Our target was a phage protein from Bacillaceae, and the sequence we worked with may be only one domain of it.

Target sequence: MRVLVPKKVAEALDYHKEICKGMSPDTIDMILMSIPFSTVHGHALVLKQFAKQKPTLYLQAIANDYEPIVDIEEEVEQMLTDWLNKKYVDDEKTDVKNFARVVTNHIKQKL

The binder was a minibinder of 93 residues, and it began like this.

Starting design: RRREEKLEELEEEEEELEEELEELEEEAEESPDESILRRSASFFRKLLRLFDRIEALSDGGSGSSEVINLQSKILELMFKAFAVFKKLIAKNQ

Structure prediction before any mutation:
Amino acid sequence: MRVLVPKKVAEALDYHKEICKGMSPDTIDMILMSIPFSTVHGHALVLKQFAKQKPTLYLQAIANDYEPIVDIEEEVEQMLTDWLNKKYVDDEKTDVKNFARVVTNHIKQKL
Amino acid sequence: RRREEKLEELEEEEEELEEELEELEEEAEESPDESILRRSASFFRKLLRLFDRIEALSDGGSGSSEVINLQSKILELMFKAFAVFKKLIAKNQ
Repeated sequence: MRVLVPKKVAEALDYHKEICKGMSPDTIDMILMSIPFSTVHGHALVLKQFAKQKPTLYLQAIANDYEPIVDIEEEVEQMLTDWLNKKYVDDEKTDVKNFARVVTNHIKQKL
Repeated sequence: RRREEKLEELEEEEEELEEELEELEEEAEESPDESILRRSASFFRKLLRLFDRIEALSDGGSGSSEVINLQSKILELMFKAFAVFKKLIAKNQ
């Protein structure tokens, strides 16, 4: 059964598993289990903090599989930020309408 | 002096955790259930906290073989605890 973890934790686990690509499952487990027992930065610090806060979930994520928790609000915030950072738009009314449709479809798809 | 007294305290805590792990291993063989799973995860958190306290003693100092040995013992306990945890997870699949 896959465990739900925060998006940043899933990203950190993905990062470290990609680095360990090609190693045996037992070696990958040992590397991931060792991360919280070291001085760490970046992705590894995310994992260390998570292991301290939610040790059961950390152990389950390594022993089984994991999936990120979908945060629809965060996803829409990013979509809005990207939309606001556009440099040039020919037709604002159409662009707003298209953006609203894209966001609406995204939300419907995640439900 | 303070470091030496703290190191002795941490060594005693490590010995207590060794005993706790032996109990967890026995209980996991006899009665694998969710309670033992939670205790294994709690044990993992105890190891993390103890390791951090030992690491603080090594701040900038000549590490000592004593600090390095203690950290190695904690890592051994961590791998054993994870093995217990994996067995418990597998029995529930």

Please keep one thing in mind throughout: every structure and every binding result I describe was computed by a model, and none was measured at the bench.

The starting design was modelled with its second and third helices against the target. They met a largely helical surface, together with a loop running from the target's Pro36 to Thr39. The target's Phe37 sat at the centre, touched by Phe44, Leu47, Leu48 and Phe51 from the binder's second helix and by Ile74, Leu75 and Met78 from its third. Further along the third helix, the binder's Phe82 and Phe85 lay against the target's Leu59. Charged pairs flanked all this: the binder's Asp52 with the target's Lys48 and Lys52, and the binder's Lys86 with the target's Asp26 and Asp29. I will call the leading design at any moment the working design. Each trial altered that design and was compared with it.

Trial 1: Phe44Met/Arg45Leu/Phe85Asn yielded a binder that was predicted to grip the target less firmly than the working design. Phe44, on the second helix, had touched the target's Met33, Phe37, Tyr58 and Leu59. Its neighbour Arg45 had hydrogen-bonded to the backbone of the target's Lys52 and rested on Pro55, while Phe85, on the third helix, had covered Leu59 and Gln60. The model could not place any of the three new side chains reliably. Asparagine, small and polar, was probably a poor substitute for a ring beside leucine, but the three replacements could not be judged separately. None was kept.

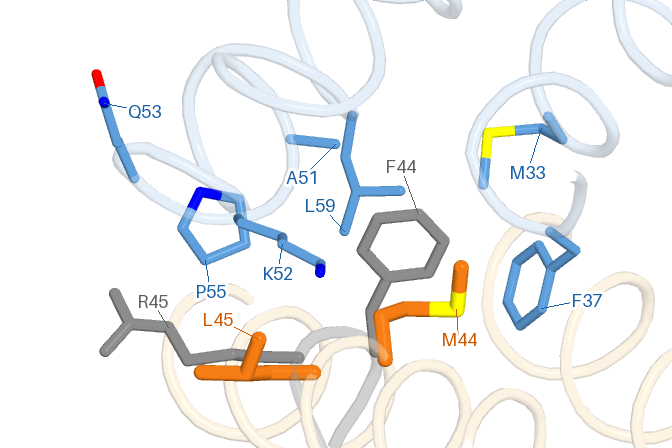
Phe44Met and Arg45Leu, with the old side chains in gray, the new ones in orange and the target's residues, including Met33, Phe37, Lys52 and Pro55, in blue. The close-ups each come from a single predicted structure, whose polar contacts are dashed; the discussion ignores those that don't recur across predictions.

Trial 2: the predicted binding affinity following Phe85Tyr turned out higher. The original phenylalanine had lain against the target's Leu59 and Gln60; the tyrosine kept Leu59 and exchanged Gln60 for Ala63. Tyrosine retains the aromatic ring and adds a polar hydroxyl, a mix that may have suited this spot. As this was the only replacement, the gain belonged to it, and Tyr85 entered the working design.

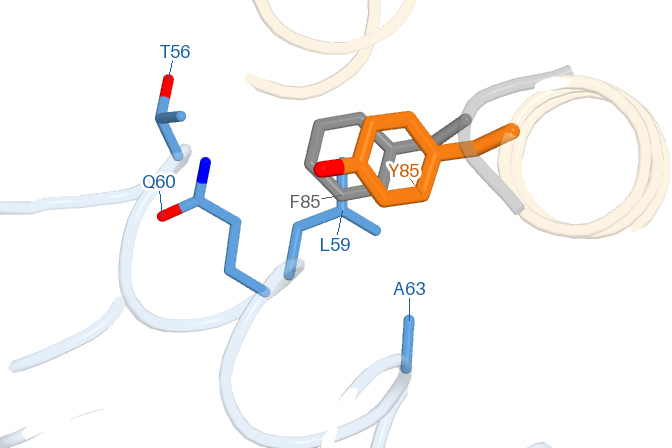
Phe85Tyr beside the target's Thr56, Leu59, Gln60 and Ala63.

Trial 3: with Phe44Trp/Leu48Phe/Lys86Leu, the predicted association of the binder with the target seemed to deteriorate badly. Phe44 had been in contact with the target's Met33, Phe37, Pro55 and Tyr58, and Leu48, one turn along the same helix, with Pro36, Phe37 and Ala51. Lys86, on the third helix, had formed salt bridges with Asp26 and Asp29. No trustworthy position emerged for the new side chains. Leucine carries no charge, so losing the lysine opposite two aspartates may have contributed. The working design stayed as it was.

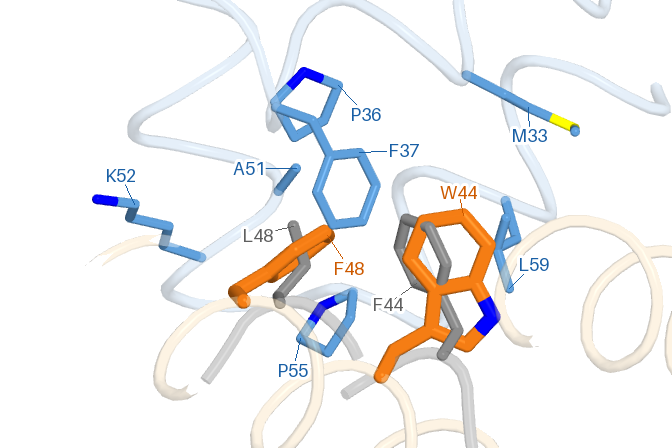
Leu48Phe and Phe44Trp near the target's Met33, Pro36, Phe37, Ala51 and Pro55.

Trial 4: as for Phe44Met/Leu48Tyr/Ile89Phe, the binder ended up binding far worse, according to the prediction. The Phe44 and Leu48 contacts at stake were those of the previous trial. Ile89, near the end of the third helix, had made only marginal contact with the target's Ala63 and Asn64. Again the model gave no dependable placement for the replacements. A ring at position 48 may simply have been too bulky for the space leucine had filled, though the shared result left that unproven. All three were dropped.

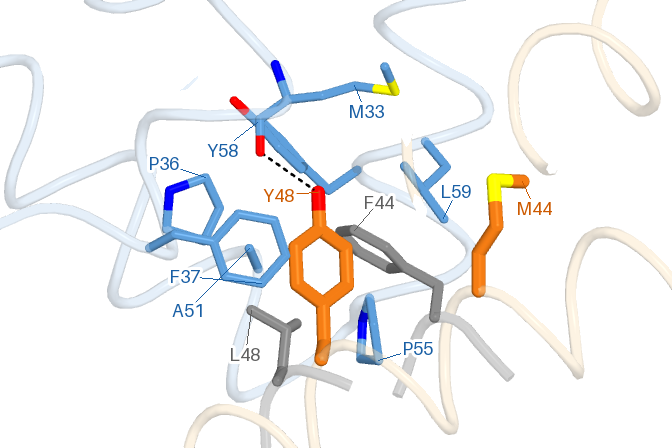
Leu48Tyr and Phe44Met near the target's Met33, Pro36, Phe37, Ala51 and Tyr58.

Trial 5: re: Phe44Ile on this binder — it was predicted to bind the target far more loosely. Here position 44 changed alone, so the loss could be assigned to it. The phenylalanine had touched the target's Met33, Phe37, Pro55 and Tyr58, whereas the isoleucine had no position the model could support. Isoleucine is nonpolar too, but it is smaller and has no aromatic ring, which probably left this part of the surface poorly filled. Phe44 remained.

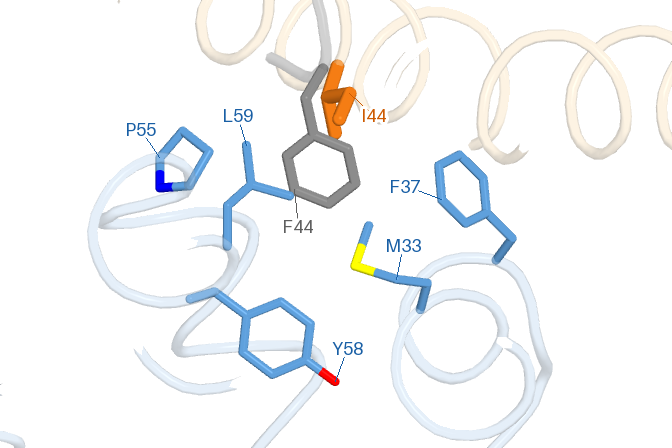
Phe44Ile beside the target's Met33, Phe37, Pro55, Tyr58 and Leu59.

Trial 6: should Phe44Met/Leu75Ala/Met78Phe have been adopted, the target would have been held far more weakly, by the model's estimate. Leu75 and Met78, both on the third helix, had lain against the target's Phe37, and Met78 had also reached Met33. The new side chains could not be positioned with any confidence. Alanine at 75 offers much less nonpolar surface to Phe37, a possible part of the problem, but the replacements at 44 and 78 came with it. The working design did not change.

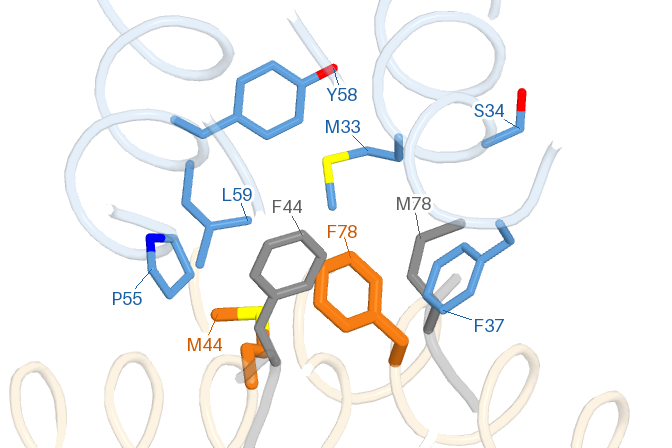
Met78Phe and Phe44Met near the target's Met33, Ser34, Phe37, Pro55 and Tyr58.

Trial 7: Ala41Val/Met78Ala/Val84Leu yielded a binder that was predicted to grip the target more firmly than the working design. On the second helix, Val41 kept its predecessor's contact with the target's Thr56 and added Leu59. On the third, Ala78 held on to Phe37 but gave up Met33, while position 84 had no steady target contact before or after. Elsewhere, the binder's Phe44 gained Leu59, and its Phe79 gained Met33 and Ser34. The smaller alanine may have made room for Phe79 to approach, but the trial did not separate the three contributions. All three were carried forward.

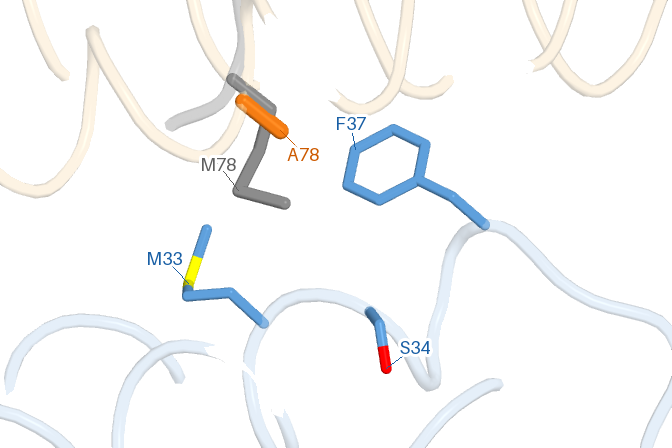
Met78Ala beside the target's Met33, Ser34 and Phe37.

Trial 8: the predicted binding affinity following Phe44Tyr/Ala78Gly/Tyr85Trp turned out far lower. Tyr44 gained a hydrogen bond to the backbone of the target's Met33 and kept Met33, Phe37 and Leu59, but lost Pro55 and Tyr58. Gly78 was left with only fleeting contact with Met33 and Phe37. Trp85 held Leu59 and Ala63 and picked up Gln60. The extra hydroxyl on Tyr44 may have fitted badly in a mostly nonpolar patch, though the mixture of gains and losses does not account for so large a drop. Nothing was carried forward.

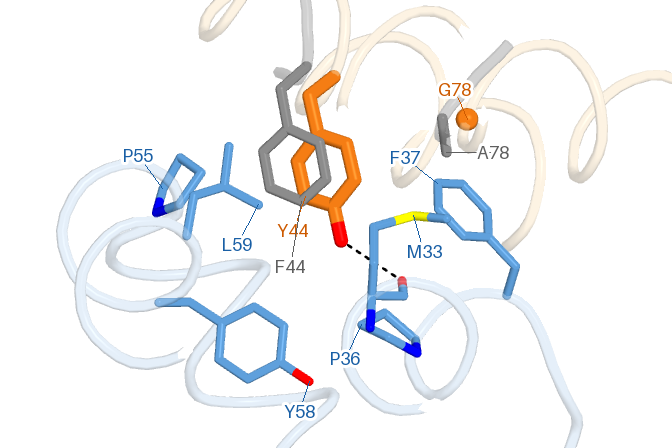
Phe44Tyr and Ala78Gly near the target's Met33, Pro36, Phe37, Pro55 and Tyr58.

Trial 9: with Phe44Met/Phe79Leu/Phe82Ser, the predicted association with the target seemed to deteriorate badly. Three phenylalanines were replaced at once. Phe79, on the third helix, had touched the target's Met30, Met33 and Ser34; Phe82, one turn on, had touched Asp29, Met33, Leu59, Ile62 and Ala63. No replacement received a reliable position. Serine is small and polar, so it probably could not cover the nonpolar area under Phe82, but blame could not be divided among the three. The working design kept all its phenylalanines.

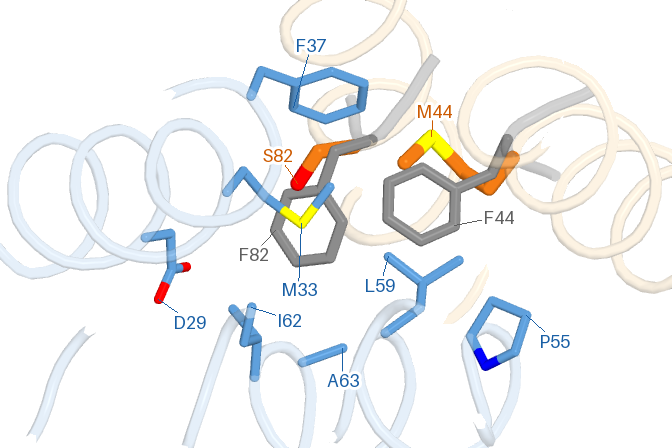
Phe44Met and Phe82Ser near the target's Asp29, Met33, Phe37, Leu59 and Ile62.

Trial 10: as for Val41Ala/Phe51Leu/Phe82Leu, the binder ended up binding far worse, the model predicted. Ala41 kept the target's Thr56 but lost Leu59. Leu51, on the second helix, kept Phe37 but lost Ser38. Leu82 retained every contact Phe82 had made. Elsewhere, the binder's Leu47 let go of Phe37 and its Glu55 lost a hydrogen bond to Thr39, while Tyr85 gained one to Gln60. These modest shifts do not explain the size of the loss. The replacements were set aside.

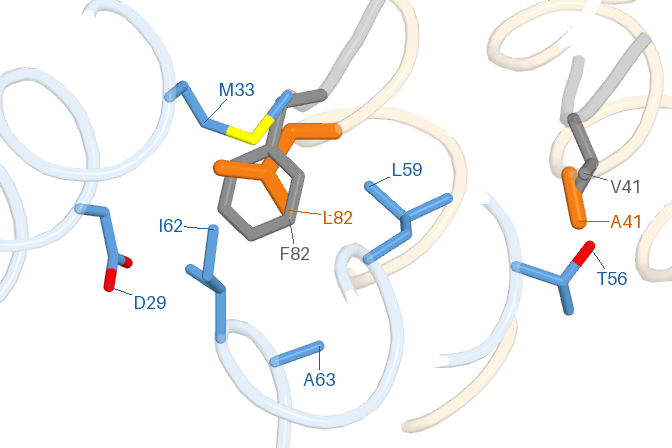
Phe82Leu and Val41Ala near the target's Asp29, Met33, Thr56, Leu59 and Ile62.

Trial 11: re: Ser40Leu/Phe51Ser/Leu57Ile on this binder — it was predicted to bind the target more tightly. All three positions lie on the second helix, but 40 and 57 had no steady target contact either before or after. Phe51 had touched the target's Phe37 and Ser38, and Ser51 kept only Phe37. Val41 meanwhile exchanged Leu59 for Pro55. With so little gained at the interface, the contacts do not explain the improvement, and no single replacement could claim it. All three joined the working design.

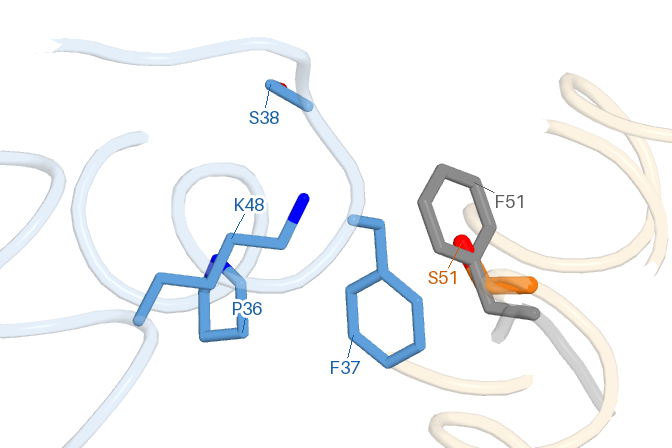
Phe51Ser beside the target's Pro36, Phe37, Ser38 and Lys48.

Trial 12: should Phe44Leu/Asp52Gln/Phe79Tyr have been adopted, the target would have been held far more weakly, on the model's reckoning. Leu44 kept the target's Met33, Phe37 and Leu59 but lost Ala51, Pro55 and Tyr58. Asp52, on the second helix, had formed a salt bridge with Lys52; Gln52 hardly reached that lysine. Tyr79 kept Met30 and lost Met33. Glutamine has no charge to offer a lysine, so that exchange may have cost something, alongside the contacts lost at 44 and 79. None was retained.

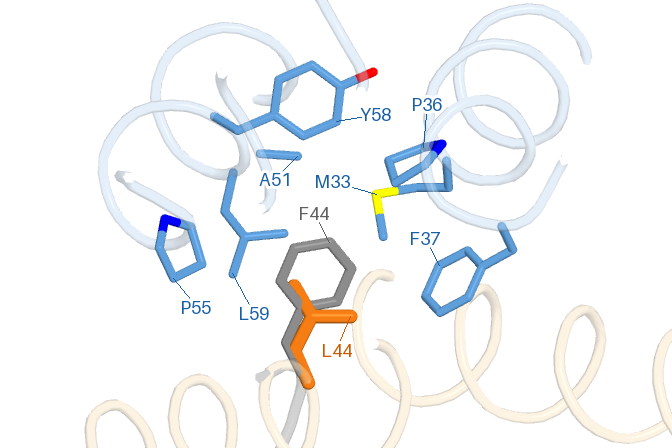
Phe44Leu near the target's Met33, Phe37, Ala51, Pro55, Tyr58 and Leu59.

Trial 13: Ser51Thr/Asp52Phe/Ala78Leu yielded a binder that was predicted to grip the target less firmly than the working design. Thr51 still touched the target's Phe37. Phe52 lay against Lys48 and Lys52 but could form no salt bridge, and Leu78 kept Phe37 while adding Met33. In return, the binder's Phe44 lost Tyr58 and its Val41 lost Pro55. Replacing a negative charge beside two lysines with a nonpolar ring was probably unhelpful, though the trial did not isolate it. The working design stood.

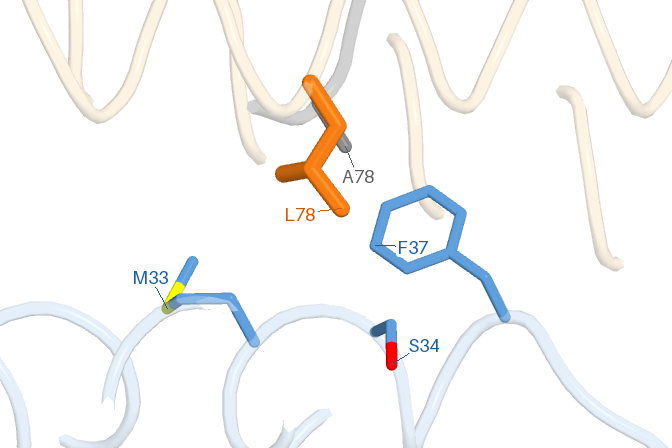
Ala78Leu beside the target's Met33, Ser34 and Phe37.

Trial 14: the predicted binding affinity following Ser42Gln turned out essentially unchanged. This position, on the second helix, had no steady contact with the target as serine and none as glutamine. One polar, uncharged side chain replaced another away from the interface, which probably explains why so little happened. The serine was kept.

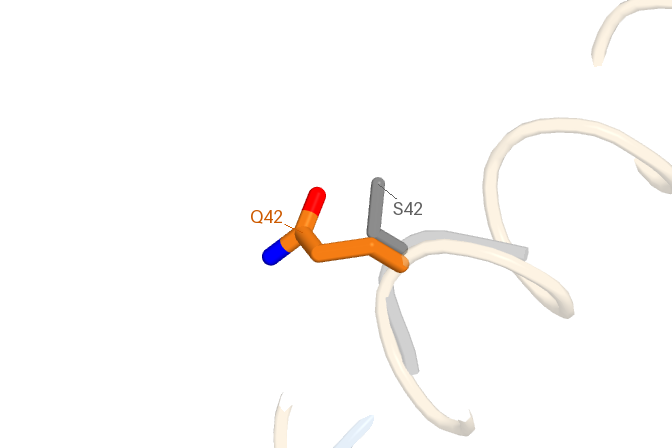
Ser42Gln, with no target residue close enough to be drawn.

Trial 15: with Arg3His/Ile36Gly/Glu55Asp, the predicted association with the target seemed to hold at about the same level. Position 3, on the first helix, and position 36, on the second, had no steady target contact in either version. Glu55, farther along the second helix, had formed a salt bridge with the target's Lys48, and Asp55 made no steady contact at all. Aspartate has the same charge on a shorter side chain, so it may have fallen short of the lysine, apparently at little cost. These replacements were not carried forward.

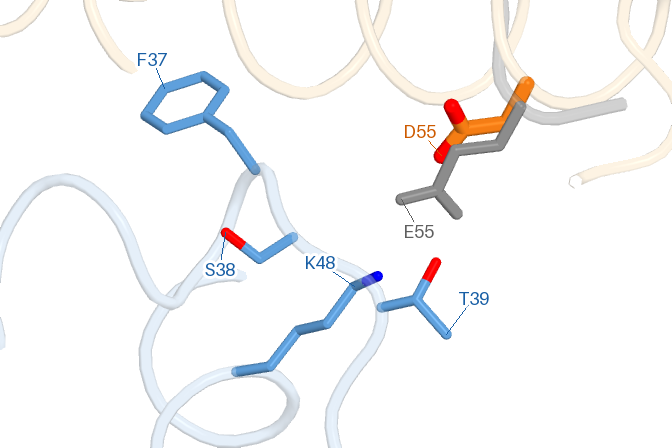
Glu55Asp beside the target's Phe37, Ser38, Thr39 and Lys48.

Trial 16: as for Ser51Leu/Asp52Glu/Tyr85Val, the binder ended up binding far worse, according to the prediction. Ser51 had touched the target's Phe37, Asp52 had paired with Lys52, and Tyr85 had lain against Leu59. The model found no convincing position for any of the new side chains. Valine lacks tyrosine's ring, which may have exposed Leu59, but the result belonged to all three together. The working design kept its serine, aspartate and tyrosine.

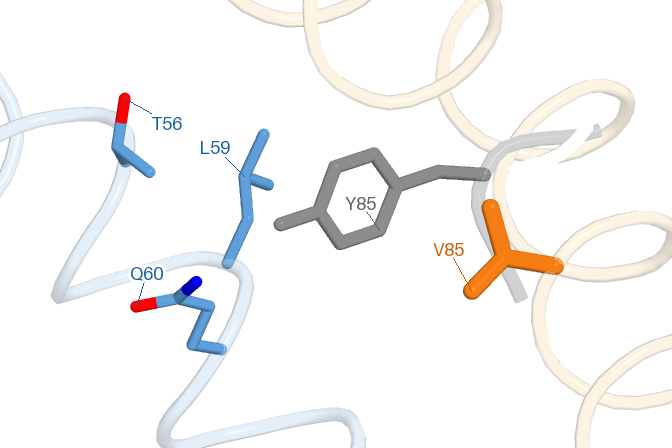
Tyr85Val beside the target's Thr56, Leu59 and Gln60.

Trial 17: re: Glu55Tyr/Ala78Val/Ile89Tyr on this binder — it was predicted to bind the target much like the working design. Tyr55 gave up the salt bridge with the target's Lys48, but hydrogen-bonded to the backbone of Phe37 and touched Phe37 and Ser38. Val78 added Met33 to Phe37, and Tyr89 settled against Gln60 and Asn64. Against that, the binder's Leu48 lost Ala51, Phe79 lost Met33, and Lys86 lost its salt bridge with Asp26. New and lost contacts may roughly have cancelled out. The working design was left alone.

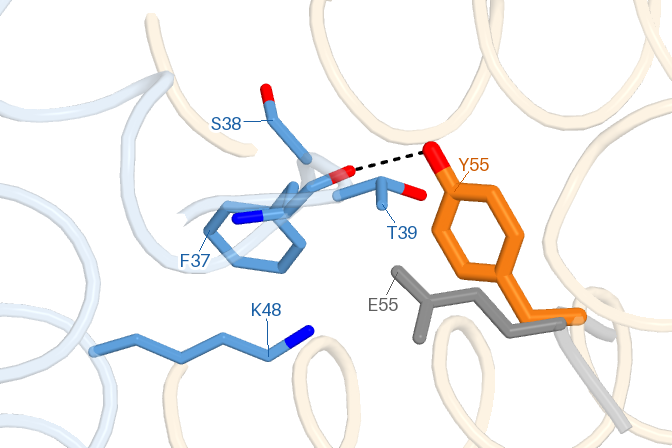
Glu55Tyr beside the target's Phe37, Ser38, Thr39 and Lys48.

That was the last trial, so the overall best was the working design from trial 11. It carried Ser40Leu, Ala41Val, Phe51Ser, Leu57Ile, Met78Ala, Val84Leu and Phe85Tyr, and was predicted to bind far better than the starting design.

Final design: RRREEKLEELEEEEEELEEELEELEEEAEESPDESILRRLVSFFRKLLRLSDRIEAISDGGSGSSEVINLQSKILELAFKAFALYKKLIAKNQ

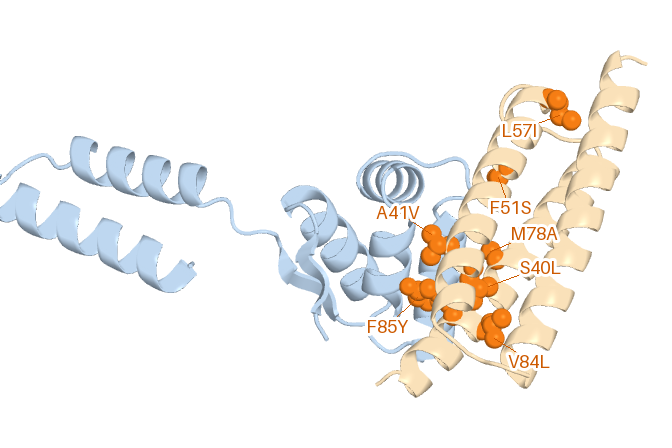
The whole final complex, with the target in pale blue, the binder in pale orange and the side chains that differ from the start as orange spheres.

So what did this target want from a binder? The predictions favored a nonpolar core around the target's Phe37, flanked by charge. Phe44 was the clearest requirement: isoleucine alone was costly there, and methionine, tryptophan, tyrosine and leucine appeared only in losing groups. Phe79 and Phe82 also looked worth keeping, as did Leu48, although their replacements were never tested alone. At 85, tyrosine beat phenylalanine in a direct comparison, while asparagine, tryptophan and valine all came in groups that lost.

Smaller side chains were favored at 51 and 78, with some doubt. Serine and alanine arrived there in winning groups; bulkier choices did not improve matters, and glycine at 78 belonged to a losing group. Valine at 41 also came in with a winning group.

For charge, the predictions favored keeping Asp52 opposite the target's Lys52 and Lys86 opposite Asp26 and Asp29. Even glutamate at 52 sat in a losing group, so negative charge alone may not be enough. Position 55 was more forgiving, with aspartate and tyrosine each appearing in groups that held level, and Ser42 could become glutamine with little effect. The main things to avoid, then, were trimming the phenylalanines at 44, 79 and 82, crowding position 48 with a ring, and removing the charges at 52 and 86.